Client: My target is the C-terminal subdomain of a tRNA uridine 5-carboxymethylaminomethyl modification enzyme from a Candidatus Acetothermia bacterium.

Its sequence: MRSEAEIEAKYAGYLAQQERAIKRLRRLEELAIPKDIDYTMFSSLSVEGRELLSRVRPRSFGQATRIPGVSQADLSMFAIYLRR

My starting design, a 93-residue minibinder: GEVFTEEEEKLMKIFKEFHEKYDKLDKEGKEEEMKKAKSDFKKKILKELKNADSPDEILHRVMERLASIEEFSPKLNDVEFLDILVEILAELQ

Predicted complex (target, then binder):
């Protein structure tokens, strides 16, 4: 049987990891999107993803993540382009 | 596509192995080993993509497949992971 101290140590490591991940996500969500961005230039995004982003024209990455229908793969590639 | 190329399968394996290893090292706080794991991951991905005509299209397809796996979907928005991919694509020109 594991001791309570061992369980608490593993749980603390998990919580610390989760806290770091949350901070990284917040930094990504605050990434600004240029007002005049041309979504047709992102050929690696899906056609649907480009159309949705062009229609909504989010001002931050966090706003983009909340658009229904924009896939996770599209969002990840979009973030890569924004951080170039 | 529904069919994986050998290149996509190899890339999928590299992503999965890195993620599992990095996640464990992160929980254990092993910062030096995490740095090495990132460097090794970059080298493996660069080796697979250096002759590709469209490396970002290949990465998009690989990420689509990873996103369909529940364990990986929320981790594709991790800025540490995304920054590694930014570096890789910059080196491929």
């Amino acid at each position: 049987m594991r001791s309570e101290a061992e369980i608490e140590a593993k749980y603390a490591g998990y919580l610390a990891q989760q806290e770091r991940a949350i901070k990284r996500l917040r930094r990504l969500e605050e990434l600004a999107i240029p007002k005049d961005i041309d979504y047709t230039m992102f050929s690696s995004l899906s056609v649907e993803g480009r159309e949705l982003l062009s229609r909504v024209r989010p001002r931050s990455f966090g706003q983009a993540t909340r658009i229904p229908g924009v896939s996770q793969a599209d969002l990840s590639m979009f973030a890569i382009y924004l951080r170039r | 596509g529904e069919v994986f190329t050998e290149e996509e399968e190899k890339l999928m394996k590299i992503f999965k192995e890195f993620h599992e290893k990095y996640d464990k090292l992160d929980k254990e706080g092993k910062e030096e080993e995490m740095k090495k794991a990132k460097s090794d991951f970059k080298k493996k991905i660069l080796k697979e993509l250096k002759n590709a005509d469209s490396p970002d299209e290949i990465l998009h397809r690989v990420m689509e497949r990873l996103a369909s796996i529940e364990e990986f979907s929320p981790k594709l928005n991790d800025v540490e992971f995304l920054d590694i991919l930014v570096e890789i694509l910059a080196e491929l020109q």

What is the site like?

Consultant: It is mostly helical, combining nonpolar target residues such as Leu28, Met77 and Ile80 with polar ones such as Gln17, Gln72 and several arginines. All the structures and binding outcomes here are predictions, with no measured affinities behind them.

Client: Does the binder mutation L76F sacrifice binding strength?

Consultant: Yes, predicted strength is sacrificed. Leu76, in the binder's fourth helix, rests against the target's Gln72 and makes a backbone hydrogen bond with Ser76. The ring may be too bulky, but the mutant's pose is too uncertain to say. The starting design remains the running best.

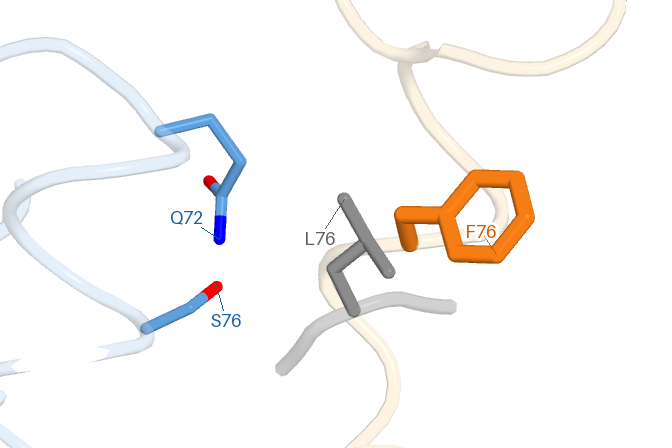
L76F near target Gln72 and Ser76, with the old side chain gray, the new one orange and target residues blue. In every panel, a dashed line is a polar contact in that particular model; some don't hold up in repeat predictions, and the text doesn't count them.

Client: Does N77L disrupt association with the target?

Consultant: No, predicted association is greatly promoted. The binder's loop residue Asn77 touches target Leu28 and hydrogen-bonds to Gln72. Leucine stays against both and also reaches Phe61 and Leu75, so it probably suits this largely nonpolar pocket better than an amide does. The binder's Ser73 now hydrogen-bonds to Gln72 instead. This mutant becomes the running best.

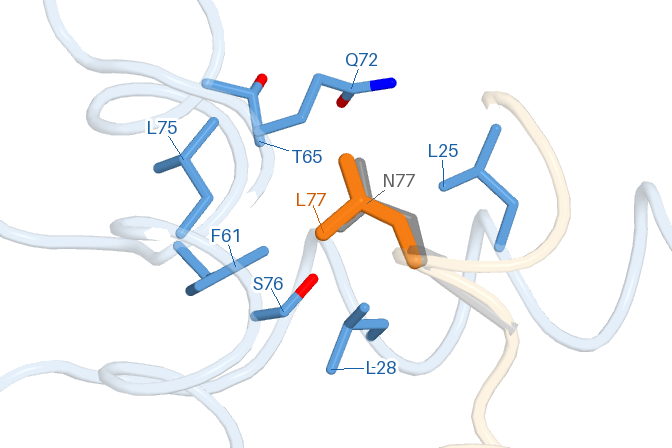
N77L with target residues including Leu28, Phe61, Gln72 and Leu75.

Client: Judge the V86A mutant: does binding drop?

Consultant: No, it is predicted to hold about steady. Val86, in the binder's fifth helix, leans on target Ile80 and Arg84, which alanine only grazes. That packing apparently contributes little. The running best keeps valine.

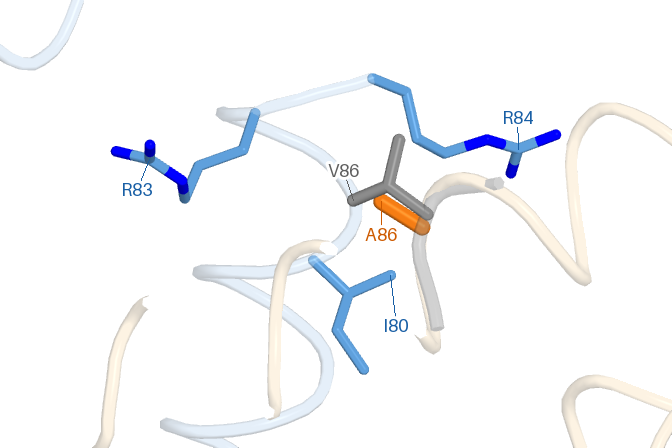
V86A beside target Ile80, Arg83 and Arg84.

Client: Does D56K cost binding strength?

Consultant: Yes, the predicted cost is large. Asp56, in the binder's third helix, lightly brushes target Ser44, Met77, Tyr81 and Arg84; lysine brushes only Ser44. Elsewhere, the binder's Glu80 loses its salt bridge to Arg24. A positive charge near Arg84 may be unwelcome, though such faint local contacts hardly explain the size of the loss. Aspartate stays.

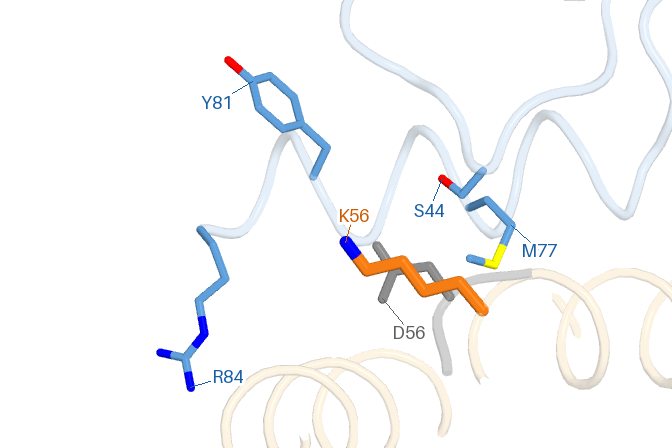
D56K with target Ser44, Met77, Tyr81 and Arg84.

Client: Is association disrupted by E64F?

Consultant: No, modelled association is essentially unaffected. Glutamate and phenylalanine at this third-helix position both lie against target Ala73. The ring finds no new partner, which may be why the extra nonpolar surface earns nothing. The running best is unchanged.

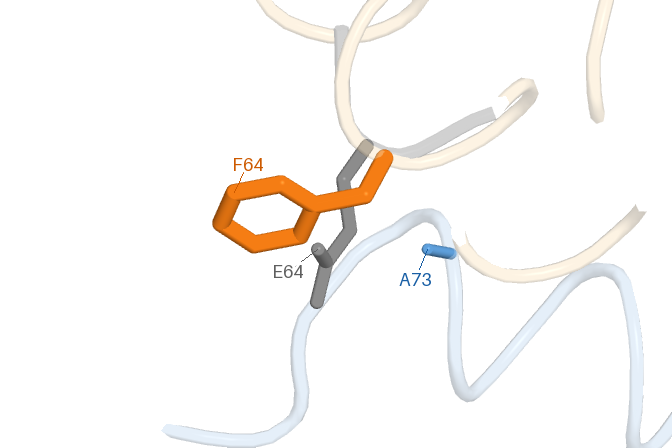
E64F next to target Ala73.

Client: Judge L77F: does binding fall?

Consultant: Yes, predicted binding falls. Phenylalanine still meets the target's Gln72 and Leu75 and adds Ser76, but gives up leucine's contacts with Leu28 and Phe61. I infer that shape matters here as well as hydrophobicity, with a flat ring fitting less well. Leucine stays.

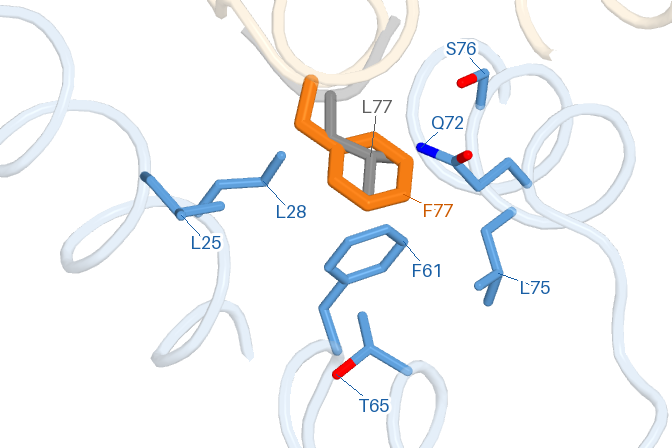
L77F with target residues including Leu28, Phe61, Leu75 and Ser76.

Client: Does K27F sacrifice strength?

Consultant: No, computed strength is roughly preserved. Lys27, in the binder's first helix, lies along target Tyr14 and Gln17. Phenylalanine keeps Tyr14 but trades Gln17 for Lys10 and Gly13, while the binder's Asp23 loses a hydrogen bond to Gln17. Gains and losses seem to cancel, and the mutation is not carried forward.

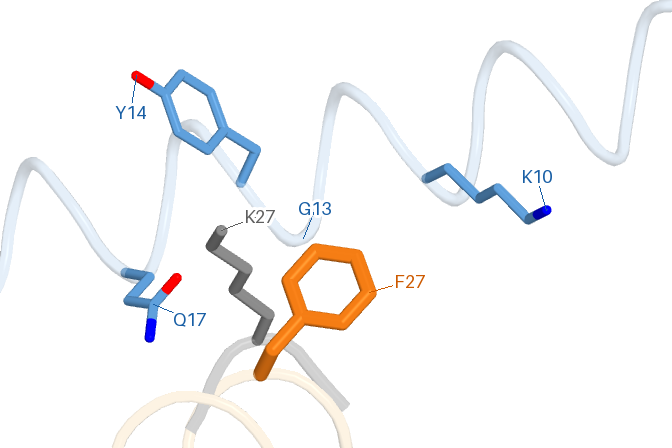
K27F with target Lys10, Gly13, Tyr14 and Gln17.

Client: Does H60T disrupt association?

Consultant: Yes, the models show association disrupted. His60, in the binder's third helix, nestles against target Ala73 and Met77 and hydrogen-bonds to Asp74. The shorter threonine keeps Met77 and bonds to the backbone of Ser44, which apparently cannot make up for losing Ala73 and Asp74. The running best keeps histidine.

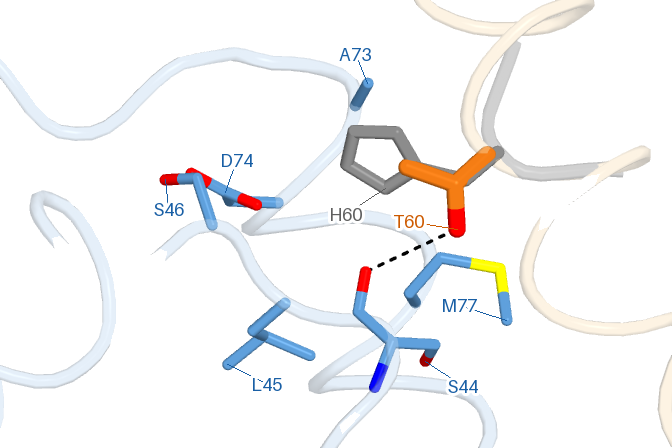
H60T with target residues including Ser44, Ala73, Asp74 and Met77.

Client: Now judge H60L: does binding drop?

Consultant: Yes, it is expected to drop. Leucine retains the target's Ala73 and Met77 and adds Leu45, but its side chain cannot hydrogen-bond to Asp74. Both replacements lose that bond and both fare worse, suggesting that histidine's polar contact matters. Histidine stays.

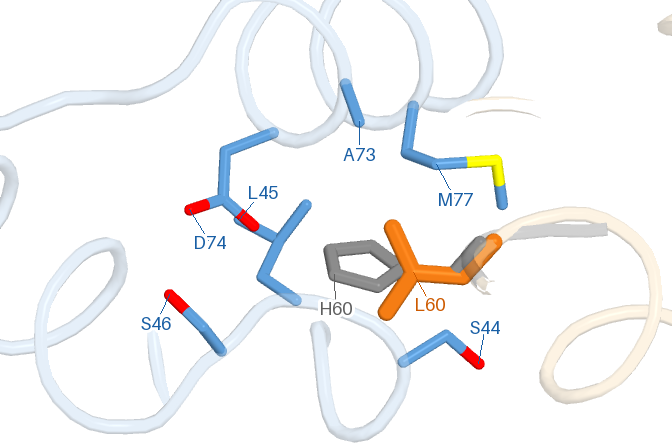
H60L with target residues including Leu45, Ala73, Asp74 and Met77.

Client: Is binding strength sacrificed with L77Y?

Consultant: Yes, predicted strength falls steeply. Tyrosine touches target Phe61, Gln72 and Leu75 but, like phenylalanine, loses Leu28. The salt bridge from binder Glu80 to Arg24 also disappears. A ring probably fits poorly, and a hydroxyl in these nonpolar surroundings may add to the penalty. The running best keeps leucine.

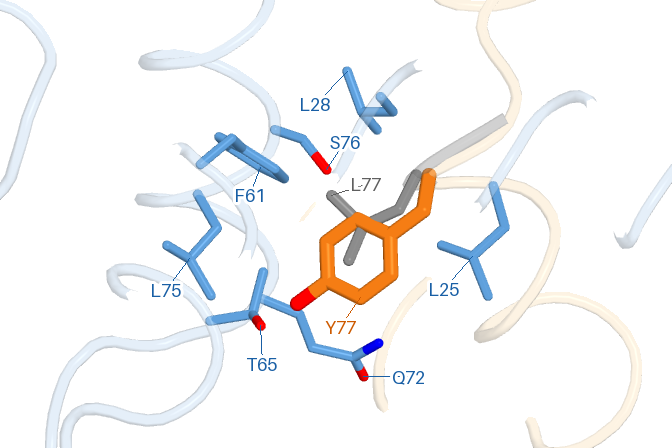
L77Y with target residues including Leu28, Phe61, Gln72 and Leu75.

Client: Does L82V disrupt association?

Consultant: No, computed association is promoted. Leu82, in the binder's fifth helix, contacts target Ser76 and Ile80. Valine keeps Ile80 and exchanges Ser76 for Ala79 and Arg83, while the binder's Val79 regains an earlier contact with Arg24. The smaller side chain may let this helix settle more comfortably. The running best now carries N77L+L82V.

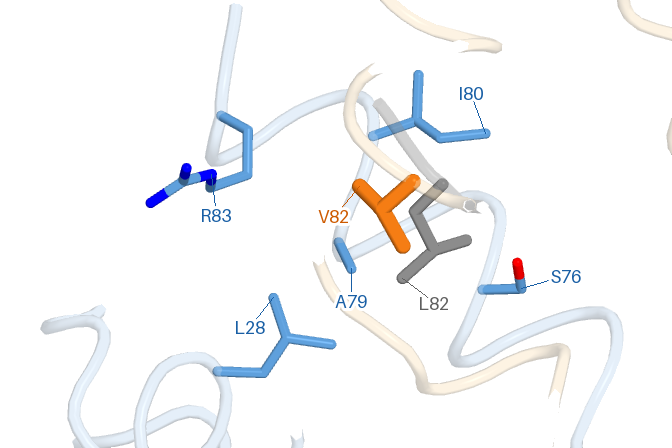
L82V with target residues including Ser76, Ala79, Ile80 and Arg83.

Client: Judge E80N: does binding decline?

Consultant: Yes, it declines in the predictions. Glu80, also in the binder's fifth helix, lies against target Arg24 and forms a salt bridge with it. Neutral asparagine keeps the touch but loses the charge pairing, the likely cause. A hydrogen bond from binder Ser73 to Gln72 goes too. Glutamate stays.

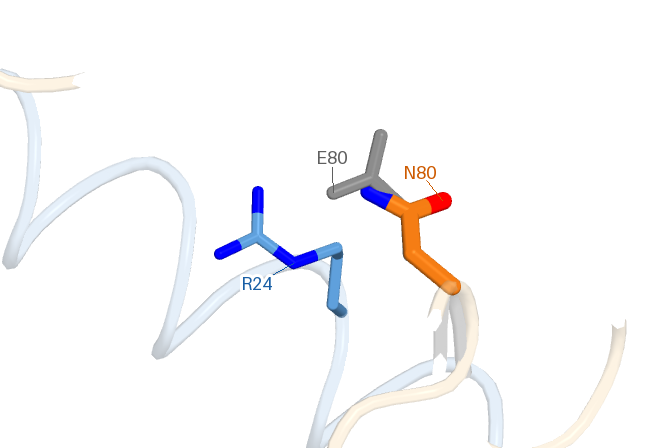
E80N beside target Arg24.

Client: Does E80D sacrifice strength?

Consultant: No, modelled strength is about the same. Aspartate, though shorter, preserves both the packing and the salt bridge with target Arg24. The binder's Asp26 gains a bridge to that arginine, while its Asp23 loses its hydrogen bonds to Gln17. Charge seems to matter more than length at position 80. The running best is unchanged.

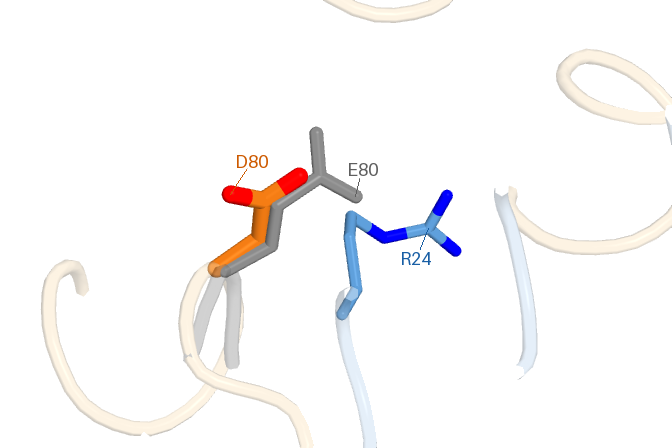
E80D beside target Arg24.

Client: Does M63L disturb association?

Consultant: No, predicted association is largely unaffected. Met63, in the binder's third helix, covers target Ala73 and Met77. Leucine, similarly sized and nonpolar, does the same, and the binder's Leu59 also comes against Met77. With no clear gain, methionine stays.

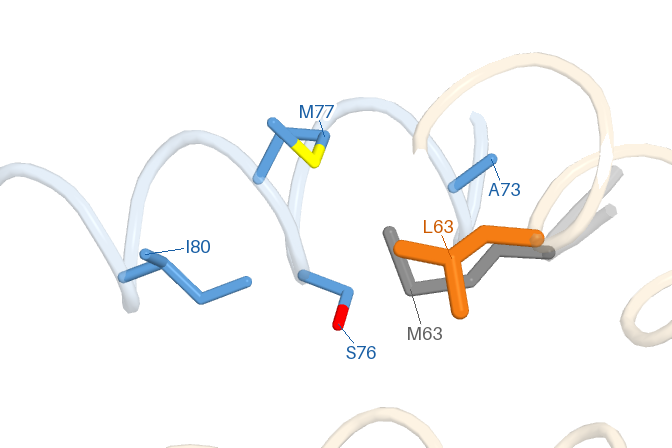
M63L with target Ala73, Ser76, Met77 and Ile80.

Client: Judge D26A: does binding drop?

Consultant: Yes, predicted binding drops sharply. Asp26, in the binder's first helix, touches and hydrogen-bonds to target Gln17, and holds Arg20 through a salt bridge and a backbone hydrogen bond. Alanine makes no lasting contact, and the binder's Asp23 and Lys27 let go of Gln17 as well. The aspartate appears to anchor this whole stretch, and it stays.

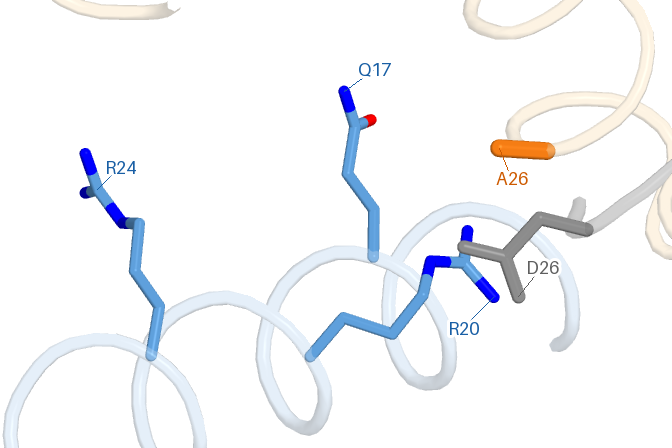
D26A with target Gln17, Arg20 and Arg24.

Client: Does M63T give up binding strength?

Consultant: Yes, computed strength is reduced. Threonine still touches target Ala73 but no longer reaches Met77. Since leucine keeps that contact and is tolerated, threonine is probably too short or too polar. The running best keeps methionine.

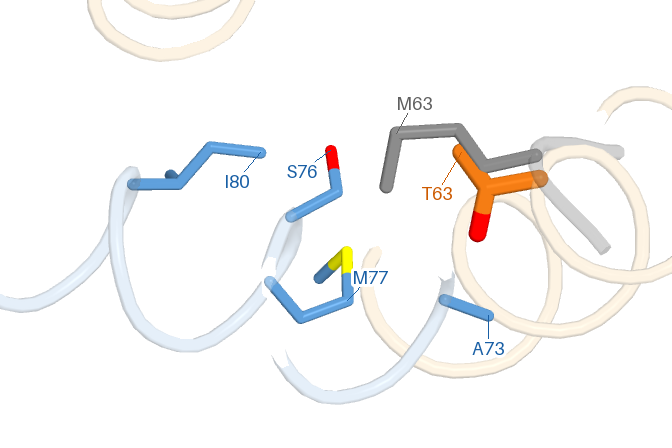
M63T with target Ala73, Ser76, Met77 and Ile80.

Client: Does E80M disrupt association?

Consultant: Yes, association is predicted to suffer. Methionine is about as long as glutamate but uncharged, so it loses the salt bridge and only skims target Arg24. Alongside the asparagine and aspartate results, this points to a need for negative charge. Glutamate stays.

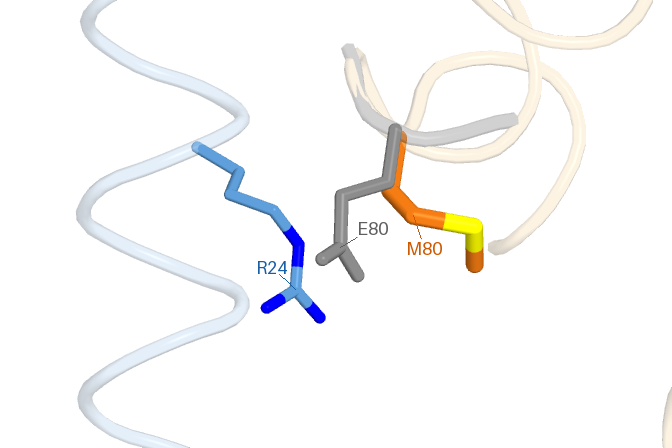
E80M beside target Arg24.

Client: Judge K27L: does binding drop?

Consultant: No, predicted binding climbs. Leucine keeps lysine's contacts with target Tyr14 and Gln17 and adds Gly13. Phenylalanine also reaches Gly13 but loses Gln17, so leucine may simply fit this surface better. Farther off, the binder's Leu77, Val79 and Val82 gain contacts with target Ser76, Arg27 and Leu28, respectively, although binder Asp23 and Asp26 each loosen their hold on Gln17. This mutant becomes the running best.

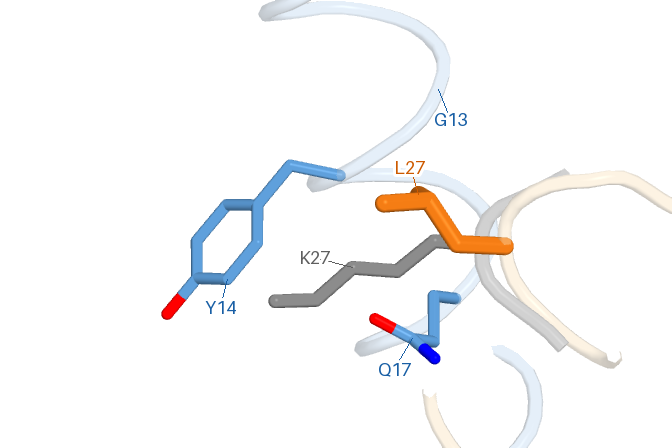
K27L with target Gly13, Tyr14 and Gln17.

Client: Which design is best overall?

Consultant: The one carrying K27L+N77L+L82V. It is predicted to bind far better than the starting design, with a confidently modelled interface.

Its sequence: GEVFTEEEEKLMKIFKEFHEKYDKLDLEGKEEEMKKAKSDFKKKILKELKNADSPDEILHRVMERLASIEEFSPKLLDVEFVDILVEILAELQ

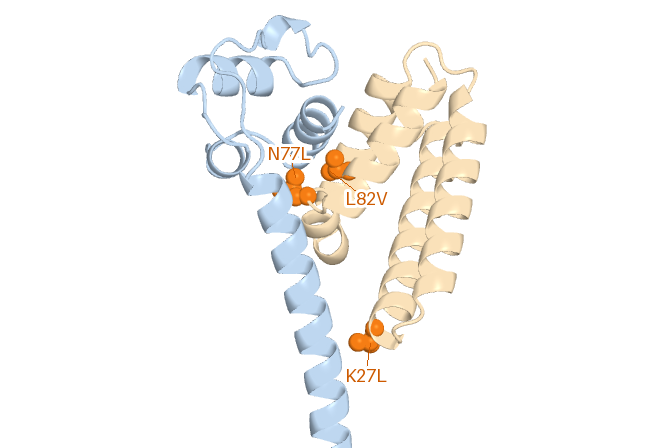
The final complex, with the target pale blue, the binder pale orange and the side chains that differ from the start as orange spheres.

Client: So what does this target want from a binder?

Consultant: The predictions favor well-fitted aliphatic side chains at three binder positions: leucine at 77, by target Phe61, Gln72 and Leu75; valine at 82, against Ala79 and Ile80; and leucine at 27, over Gly13, Tyr14 and Gln17. Position 63 does best with methionine or leucine, which reach target Met77.

They also favor polar anchors on the binder: Asp26 for the target's Gln17 and Arg20, either acid at position 80 for Arg24, and His60 for Asp74. Binder positions 64 and 86 tolerate the changes tried.

What they disfavor in the binder is an aromatic ring at 77, lysine at 56, threonine at 63, and losing the charge at 26 or 80 or the histidine at 60. Phenylalanine at 76 also fares worse, though for uncertain reasons.